# Designing a Nanobody Against a DUF4258 Protein

A surface that is partly greasy and partly charged asks a binder to bury hydrocarbon without leaving charges unpaired. The target here, a DUF4258 domain-containing protein from Hyphomicrobiales, offered such a site: a nonpolar patch and an exposed strand edge beside an arginine-rich tail.

Target sequence: MIHVTDHALVRFLERSGALDVEQLRRMISSSLERGRKAAERAGVAEFAICVDGLRYVVEDSTLVTVIADDRDRRRRRR

Starting nanobody: EVQLVESGGGLVQAGGSLRLSCAASGFTLSTGDVYWYRQAPGKEREWVAAIELKDQPYYADSVKGRFTISRDNSKNTVYLQMNSLKPEDTAVYYCNVEVEVTRNWIFIYWGQGTQVTVSS

The predicted pose of the binder on its target:
């Protein structure tokens, strides 16, 4: 089986024209900037923003992961 | 300034007990949901217990009946009382706090961890 890395997949989407990857990157980054400033003022290194069932986890000015917003799921699966 | 510090770990014989503490400074624990996670060598981090804003506790099946989570707001601290400890409970235990600042924004705090070792 041939394995496709995340990097290769992103390059394919970018170069095949399936997505404007740089426009998407700028839009995500801009949308998170208010949260970054609020966290900085509060002295907090990590924050999350939950939108449309997704949880955007930011650590030290870097979006490190996007996962399902699992607040209700965590409670139900306990 | 802003810190979350676990303590109370150590070496204990199987069947023994330990109480872990998670103390916050620079923010208020009573406004957040508090989670305990653990990570054994070579394994992924796993959820252990939680205490929500109304002091409602939740436990993973593997610790239910043996571990008790509690909150002392006057000390800005959460505790994990661990009884009937087993060798498989050996791990670094992490405290994690999530504070909802607005409906959609969450501040996230992690401690550095405290080692628990249960010998047979």
């Amino acid at each position: 089986m041939i394995h496709v890395t995340d990097h290769a997949l992103v390059r394919f989407l970018e170069r095949s024209g399936a997505l404007d990857v740089e426009q998407l990157r700028r839009m995500i980054s801009s949308s998170l900037e208010r949260g970054r400033k609020a966290a900085e003022r509060a002295g907090v290194a990590e924050f999350a923003i939950c939108v449309d069932g997704l949880r955007y986890v930011v650590e030290d000015s870097t979006l490190v992961t996007v996962i399902a917003d699992d607040r209700d799921r965590r409670r139900r699966r306990r | 300034e802003v810190q979350l510090v676990e303590s109370g770990g150590g070496l204990v014989q199987a069947g023994g007990s330990l109480r872990l503490s998670c103390a916050a400074s620079g923010f208020t624990l009573s406004t957040g949901d508090v989670y305990w996670y653990r990570q054994a060598p070579g394994k992924e981090r796993e959820w252990v217990a939680a205490i929500e804003l109304k002091d409602q506790p939740y436990y993973a099946d593997s610790v239910k009946g043996r571990f008790t989570i509690s909150r002392d707001n006057s000390k800005n601290t959460v505790y994990l009382q661990m009884n009937s400890l087993k060798p498989e409970d050996t791990a670094v235990y992490y405290c994690n706090v999530e504070v909802e600042v607005t409906r959609n924004w969450i501040f996230i705090y992690w401690g550095q961890g405290t080692q628990v070792t249960v010998s047979s």

Nothing was measured in the laboratory; structures and outcomes alike were computed. Numbering is sequential along each chain rather than by an antibody scheme.

In the starting model, binder residues 104, 106 and 108, in the CDR3 loop, formed backbone hydrogen bonds with the target strand at Cys50, Ala48 and Glu46, respectively. Binder Trp105 and Phe107 covered the nonpolar patch, while acidic side chains paired with target arginines. Each variant was made from, and compared with, the best design so far, called the reference.

## 1. Tyr35Glu + Glu98Lys + Ile106Leu

With these mutations, the binder was predicted to fall far short of the reference. No reliable complex emerged. Binder Glu98 had formed salt bridges with target Arg55 and Arg74, so a lysine there probably brought repulsion, although the other mutations may have contributed.

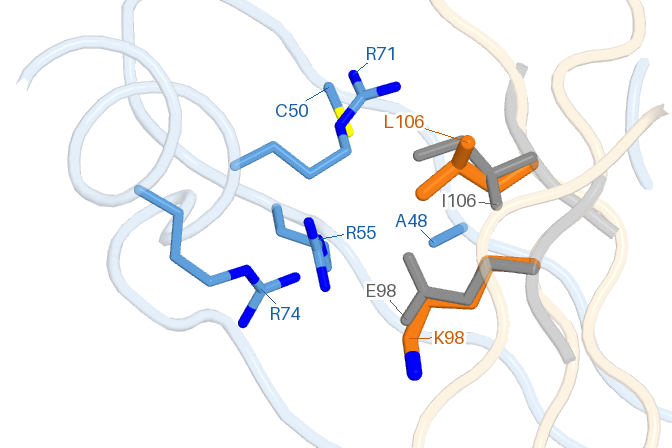
Ile106Leu and Glu98Lys near target Ala48, Cys50, Arg55 and Arg74, with old side chains gray, new ones orange and target residues blue. Here and below, any dashes link polar atoms that lie close in one sampled model; a bond that most other predictions lack is treated as absent in the text.

## 2. Tyr58Trp + Asn96Gln

This variant was computed to be comparable to the reference. The larger ring at binder position 58, in CDR2, rested against target Arg77 instead of Arg78, and position 96 gave up a marginal contact with target Arg74. Gains and losses elsewhere may have balanced.

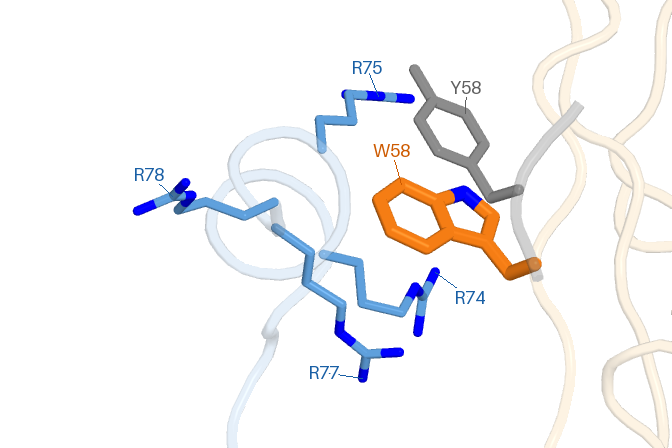
Tyr58Trp with target Arg74, Arg75, Arg77 and Arg78.

## 3. Asp33Ile + Asn104Thr

Predicted binding was preserved. Binder position 33, in CDR1, lost its salt bridge to target Arg75, suggesting that this pair was dispensable. Binder Thr104 kept the hydrogen bond to target Cys50, which used only backbone atoms.

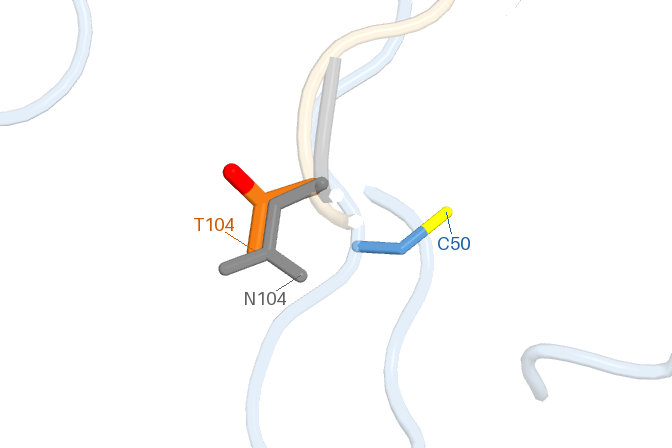
Asn104Thr beside target Cys50.

## 4. Tyr58Asp + Asn96Gly

The modelled effect on binding was neutral. Neither new residue held a lasting contact with the target, so the binder's ring against target Arg78 was apparently not essential.

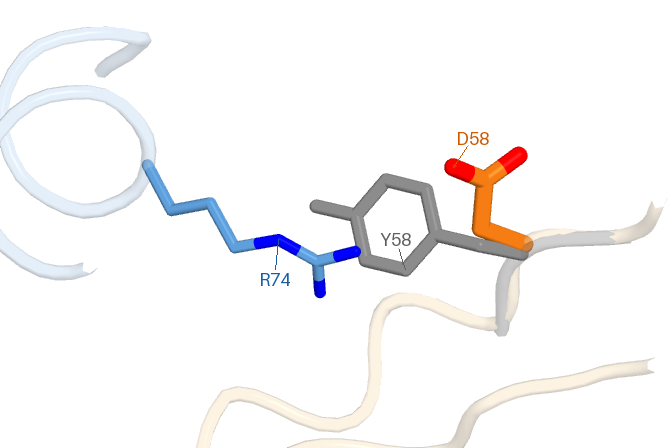
Tyr58Asp and target Arg74, with the old binder laid onto the new pose.

## 5. Tyr58Ile + Asn104Gln + Ile106Asp

These mutations were predicted to hurt binding severely. The model could not place the binder with confidence. Binder position 106 had paired with the backbone of target Ala48, and aspartate, a poor strand former that is costly to bury, was a plausible culprit.

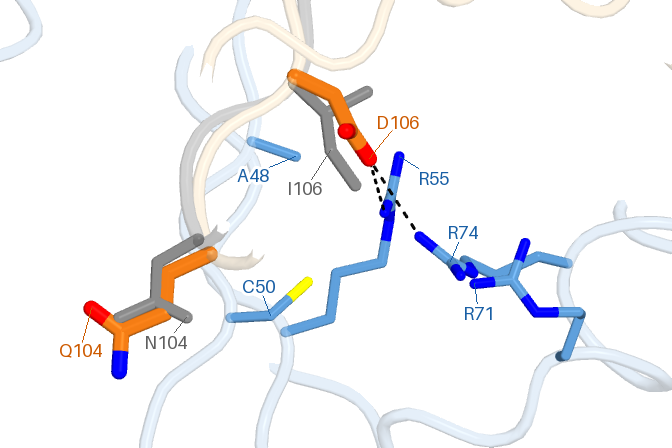
Ile106Asp and Asn104Gln near target Ala48, Cys50 and Arg55.

## 6. Glu52Asp + Tyr58Thr + Phe107Asp

So altered, the binder appeared in the model to match the reference. Binder Phe107 had covered target Ala39, Ala42, Val44 and Phe47; aspartate reached only Val44. Binder Asp52 and Thr58 merely grazed target Arg75 and Arg78. Although binder Trp105 gained target Ala39, the contacts did not fully explain this tolerance.

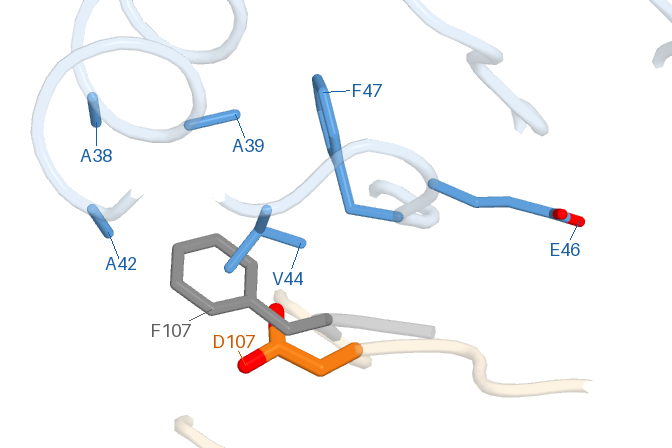
Phe107Asp with target Ala39, Ala42, Val44 and Phe47.

## 7. Glu98Leu + Ile106Thr + Tyr109Trp

This variant was a far weaker predicted binder than the reference. Its position on the target was uncertain. Leucine could not replace the salt bridges of binder Glu98, a likely cost, but the more polar strand residue at 106 and the larger ring near target Val44 could also have mattered.

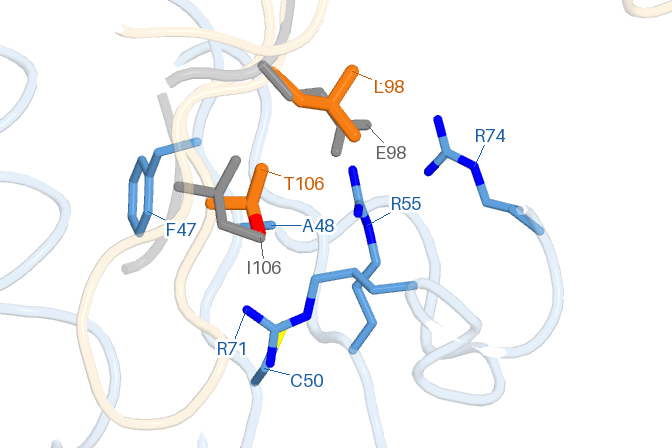
Ile106Thr and Glu98Leu laid onto the earlier pose, near target Ala48, Arg55 and Arg74.

## 8. Phe107Leu + Ile108Val

Predicted binding was impaired, and no dependable arrangement was found. Both mutations shrank side chains lying against target Phe47. Since position 107 had accepted even aspartate, suspicion fell on the shortening of binder Ile108, which had also touched target Glu46 and Ala48.

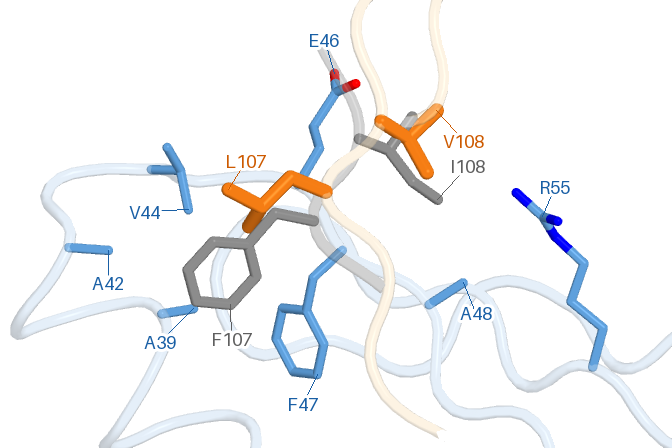
Ile108Val and Phe107Leu near target Val44, Glu46, Phe47 and Ala48.

## 9. Glu100Ser + Tyr109Asp

The computed effect was strongly detrimental, leaving the complex ill defined. Serine could not sustain the salt bridge from binder Glu100 to target Arg71, and aspartate put a charge where binder Tyr109 had met the nonpolar target Val44. Either might have been responsible.

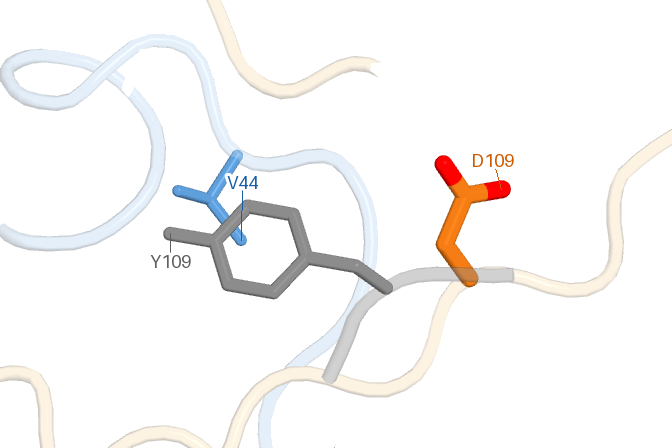
Tyr109Asp laid onto the earlier pose, beside target Val44.

## 10. Glu52Ser + Asn104Arg + Ile106Leu

In the prediction, this combination hurt binding. The binder found no convincing placement. Removing the acid that had paired with target Arg75 and adding an arginine both made the binder more positive, which probably suited this basic site poorly.

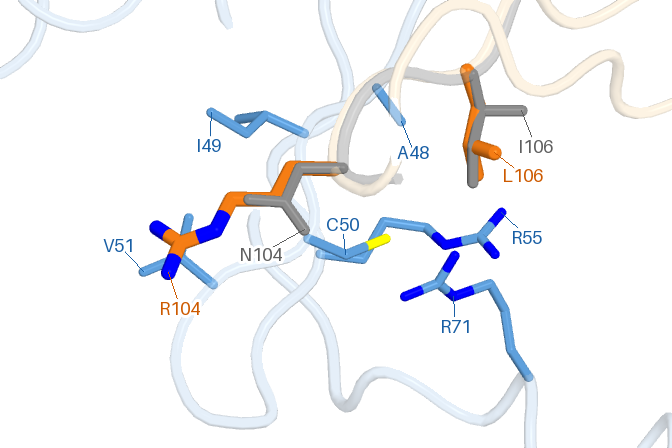
Ile106Leu and Asn104Arg near target Ala48, Cys50, Arg55 and Arg71.

## 11. Tyr59Arg + Glu98Asp + Asn104Val

With these mutations, the binder was expected to underperform the reference. No trustworthy complex was obtained. Binder Asp98 kept the charge but may have been too short to bridge target Arg55 and Arg74. Valine also removed a polar group beside target Cys50, while binder Tyr59 had made no regular contact.

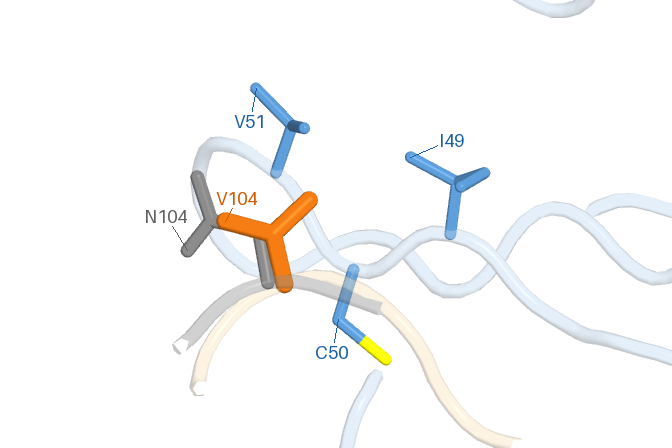
Asn104Val beside target Ile49, Cys50 and Val51.

## 12. Tyr35Asp + Asn104Val + Ile108Arg

This variant was computed to be much weaker than the reference. Its docking was unresolved. Arginine replaced the binder's hydrocarbon against target Phe47 and Ala48 with a charge, probably a poor exchange, although the loss of binder Tyr35 from target Arg74 and the valine at 104 confounded the comparison.

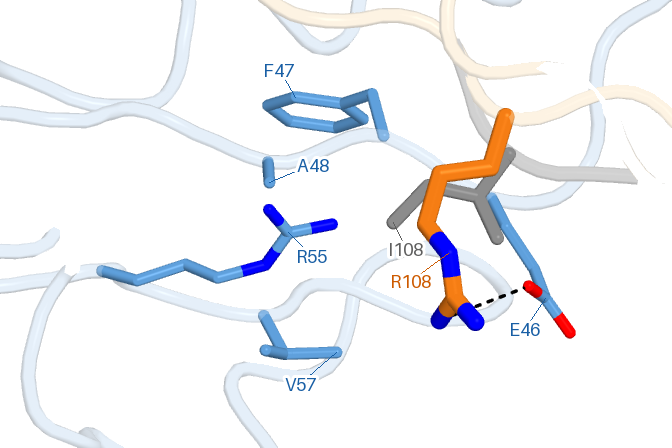
Ile108Arg near target Glu46, Phe47, Ala48 and Arg55.

## 13. Tyr35Glu + Tyr58Phe

Modelled binding was unchanged. Binder position 35 traded ring contact with target Arg74 for a salt bridge to target Arg78, against which binder Phe58 still lay. This tolerance made Tyr35Glu an unlikely sole cause of the loss in variant 1.

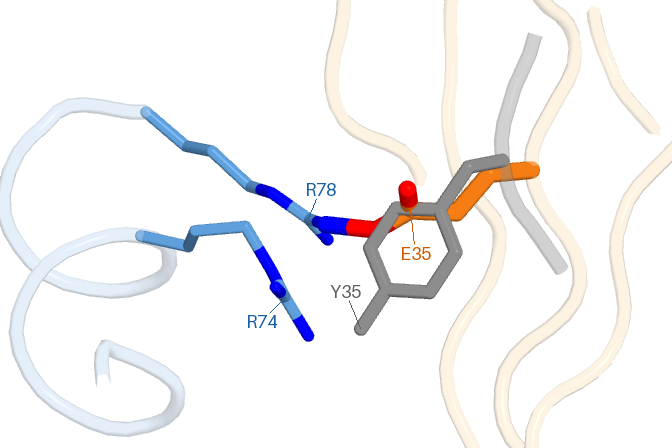
Tyr35Glu with target Arg74 and Arg78.

## 14. Ala50Gln + Ile108Ser

The predicted effect was highly unfavorable, with no credible complex. Binder Ala50 had made no persistent contact, so the simpler inference was that serine was too small and polar to cover target Glu46, Phe47 and Ala48 as isoleucine had.

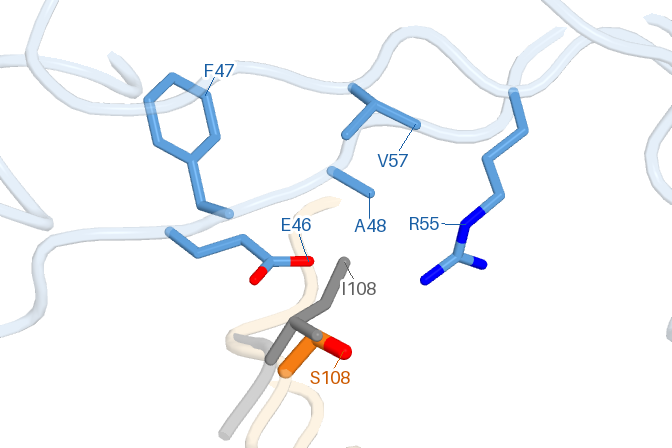
Ile108Ser near target Glu46, Phe47 and Ala48.

## 15. Tyr58Trp + Phe107Tyr

This pair was predicted to help binding, and the variant became the reference. Binder Trp58 lay against target Arg78, and Tyr107 retained the contacts with target Ala39, Ala42, Val44 and Phe47. Binder Ile106 gained target Cys50 while Ile108 lost target Ala48, but that exchange had also occurred in neutral variants. The contacts thus left the gain unexplained.

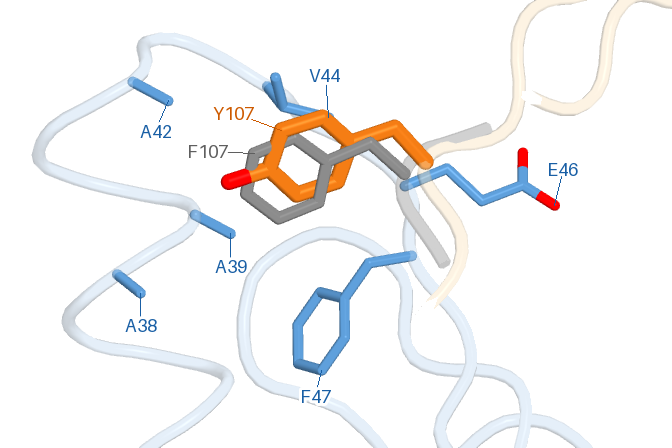
Phe107Tyr with target Ala39, Ala42, Val44 and Phe47.

## 16. Trp105Leu + Ile106Leu

With both leucines in place, the binder appeared in the model to outbind the reference, and they were carried forward. Binder position 105 moved from target Gly35, Ala38 and Ile49 to Phe47. Binder Leu106 kept its backbone bond and its contact with target Cys50, exchanging contact with Arg71 for Ala48. Binder Tyr107 left target Phe47 and formed a hydrogen bond to the backbone of target Ala38.

The loop may have seated better as a whole. Ile106Leu had also appeared in weaker variants 1 and 10, where its companions were therefore the likelier problem.

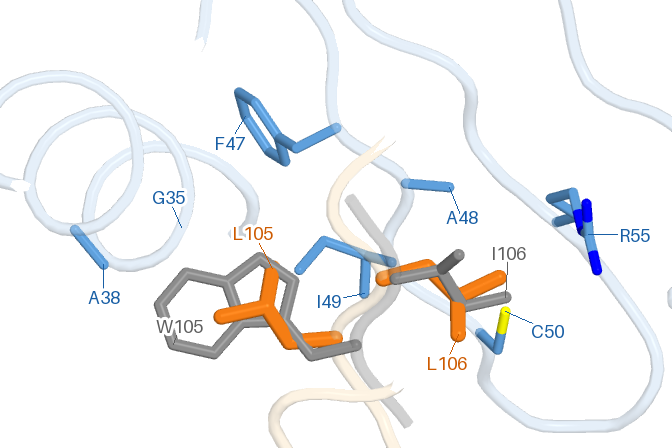
Ile106Leu and Trp105Leu with target Gly35, Ala38, Phe47, Ala48 and Cys50.

## 17. Glu52Gly + Trp58Asp + Leu106Gln

This variant was a weaker predicted binder than the reference. Binder Gly52, like the glutamate it replaced, made only glancing contact, and Asp58 gained a salt bridge to target Arg77. Binder Gln106 kept its backbone bond and hydrogen-bonded to target Arg55, but lost its packing with target Ala48 and Cys50. The new polar contacts apparently did not repay the lost nonpolar ones.

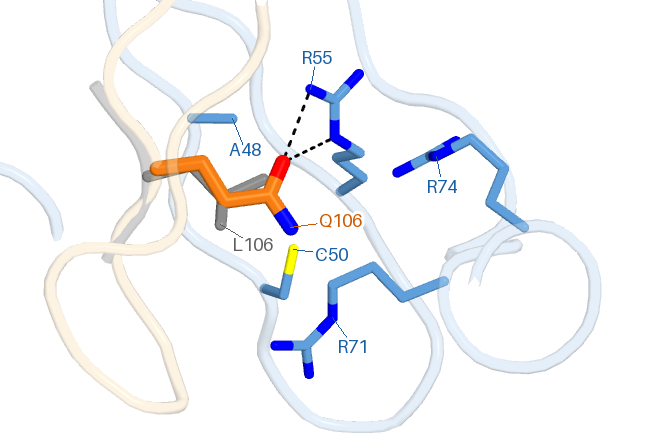
Leu106Gln with target Ala48, Cys50, Arg55 and Arg71.

## 18. Ala50Asp + Leu105Phe + Ile108Leu

Predicted binding improved, and these mutations were kept. Binder position 50, previously out of contact, formed a salt bridge with target Arg78. Binder Phe105 held target Phe47 while recovering Gly35, Ala38 and Ile49, and binder Leu108 added target Ala48 to Glu46 and Phe47. Fuller nonpolar coverage and the new charge pair plausibly outweighed the loss of the hydrogen bond from binder Tyr107, though no mutation could be credited alone.

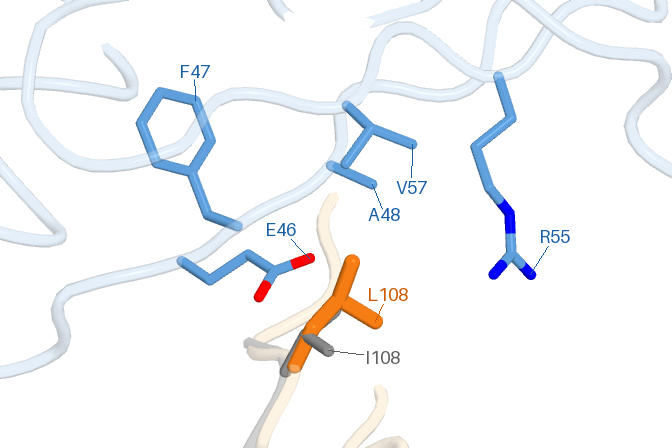
Ile108Leu with target Glu46, Phe47 and Ala48.

## What the target asks of a binder

Variant 18 was the best design, differing from the start by Ala50Asp + Tyr58Trp + Trp105Phe + Ile106Leu + Phe107Tyr + Ile108Leu. It was predicted to bind far better than the start, with a moderately confident interface.

Final sequence: EVQLVESGGGLVQAGGSLRLSCAASGFTLSTGDVYWYRQAPGKEREWVADIELKDQPWYADSVKGRFTISRDNSKNTVYLQMNSLKPEDTAVYYCNVEVEVTRNFLYLYWGQGTQVTVSS

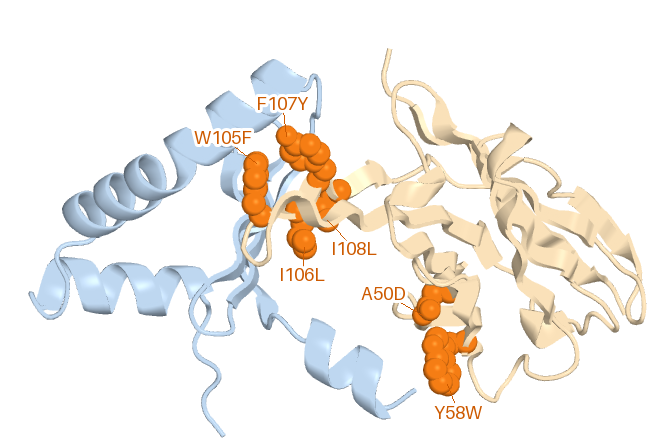
The final complex, with the target pale blue, the binder pale orange and side chains that differ from the start as orange spheres.

The predictions favored a CDR3 that paired its backbone with target Glu46, Ala48 and Cys50 and covered the surrounding surface with hydrocarbon. The best combination had leucines at binder positions 106 and 108, phenylalanine at 105 and tyrosine at 107, although 107 was more forgiving. Asparagine or threonine served at 104.

Around this core, the predictions favored acids facing target arginines: binder Glu98 for Arg55 and Arg74, Glu100 for Arg71, and Asp50 and Glu52 for Arg78. Binder positions 33, 35 and 58 accepted varied chemistry.

The changes to avoid, all inferred from combined mutations, were polar residues at binder position 106, smaller or charged ones at 108, added positive charge, and replacement of Glu98, even by aspartate. Binder Glu100 and Tyr109, lost together at large predicted cost, were also best retained.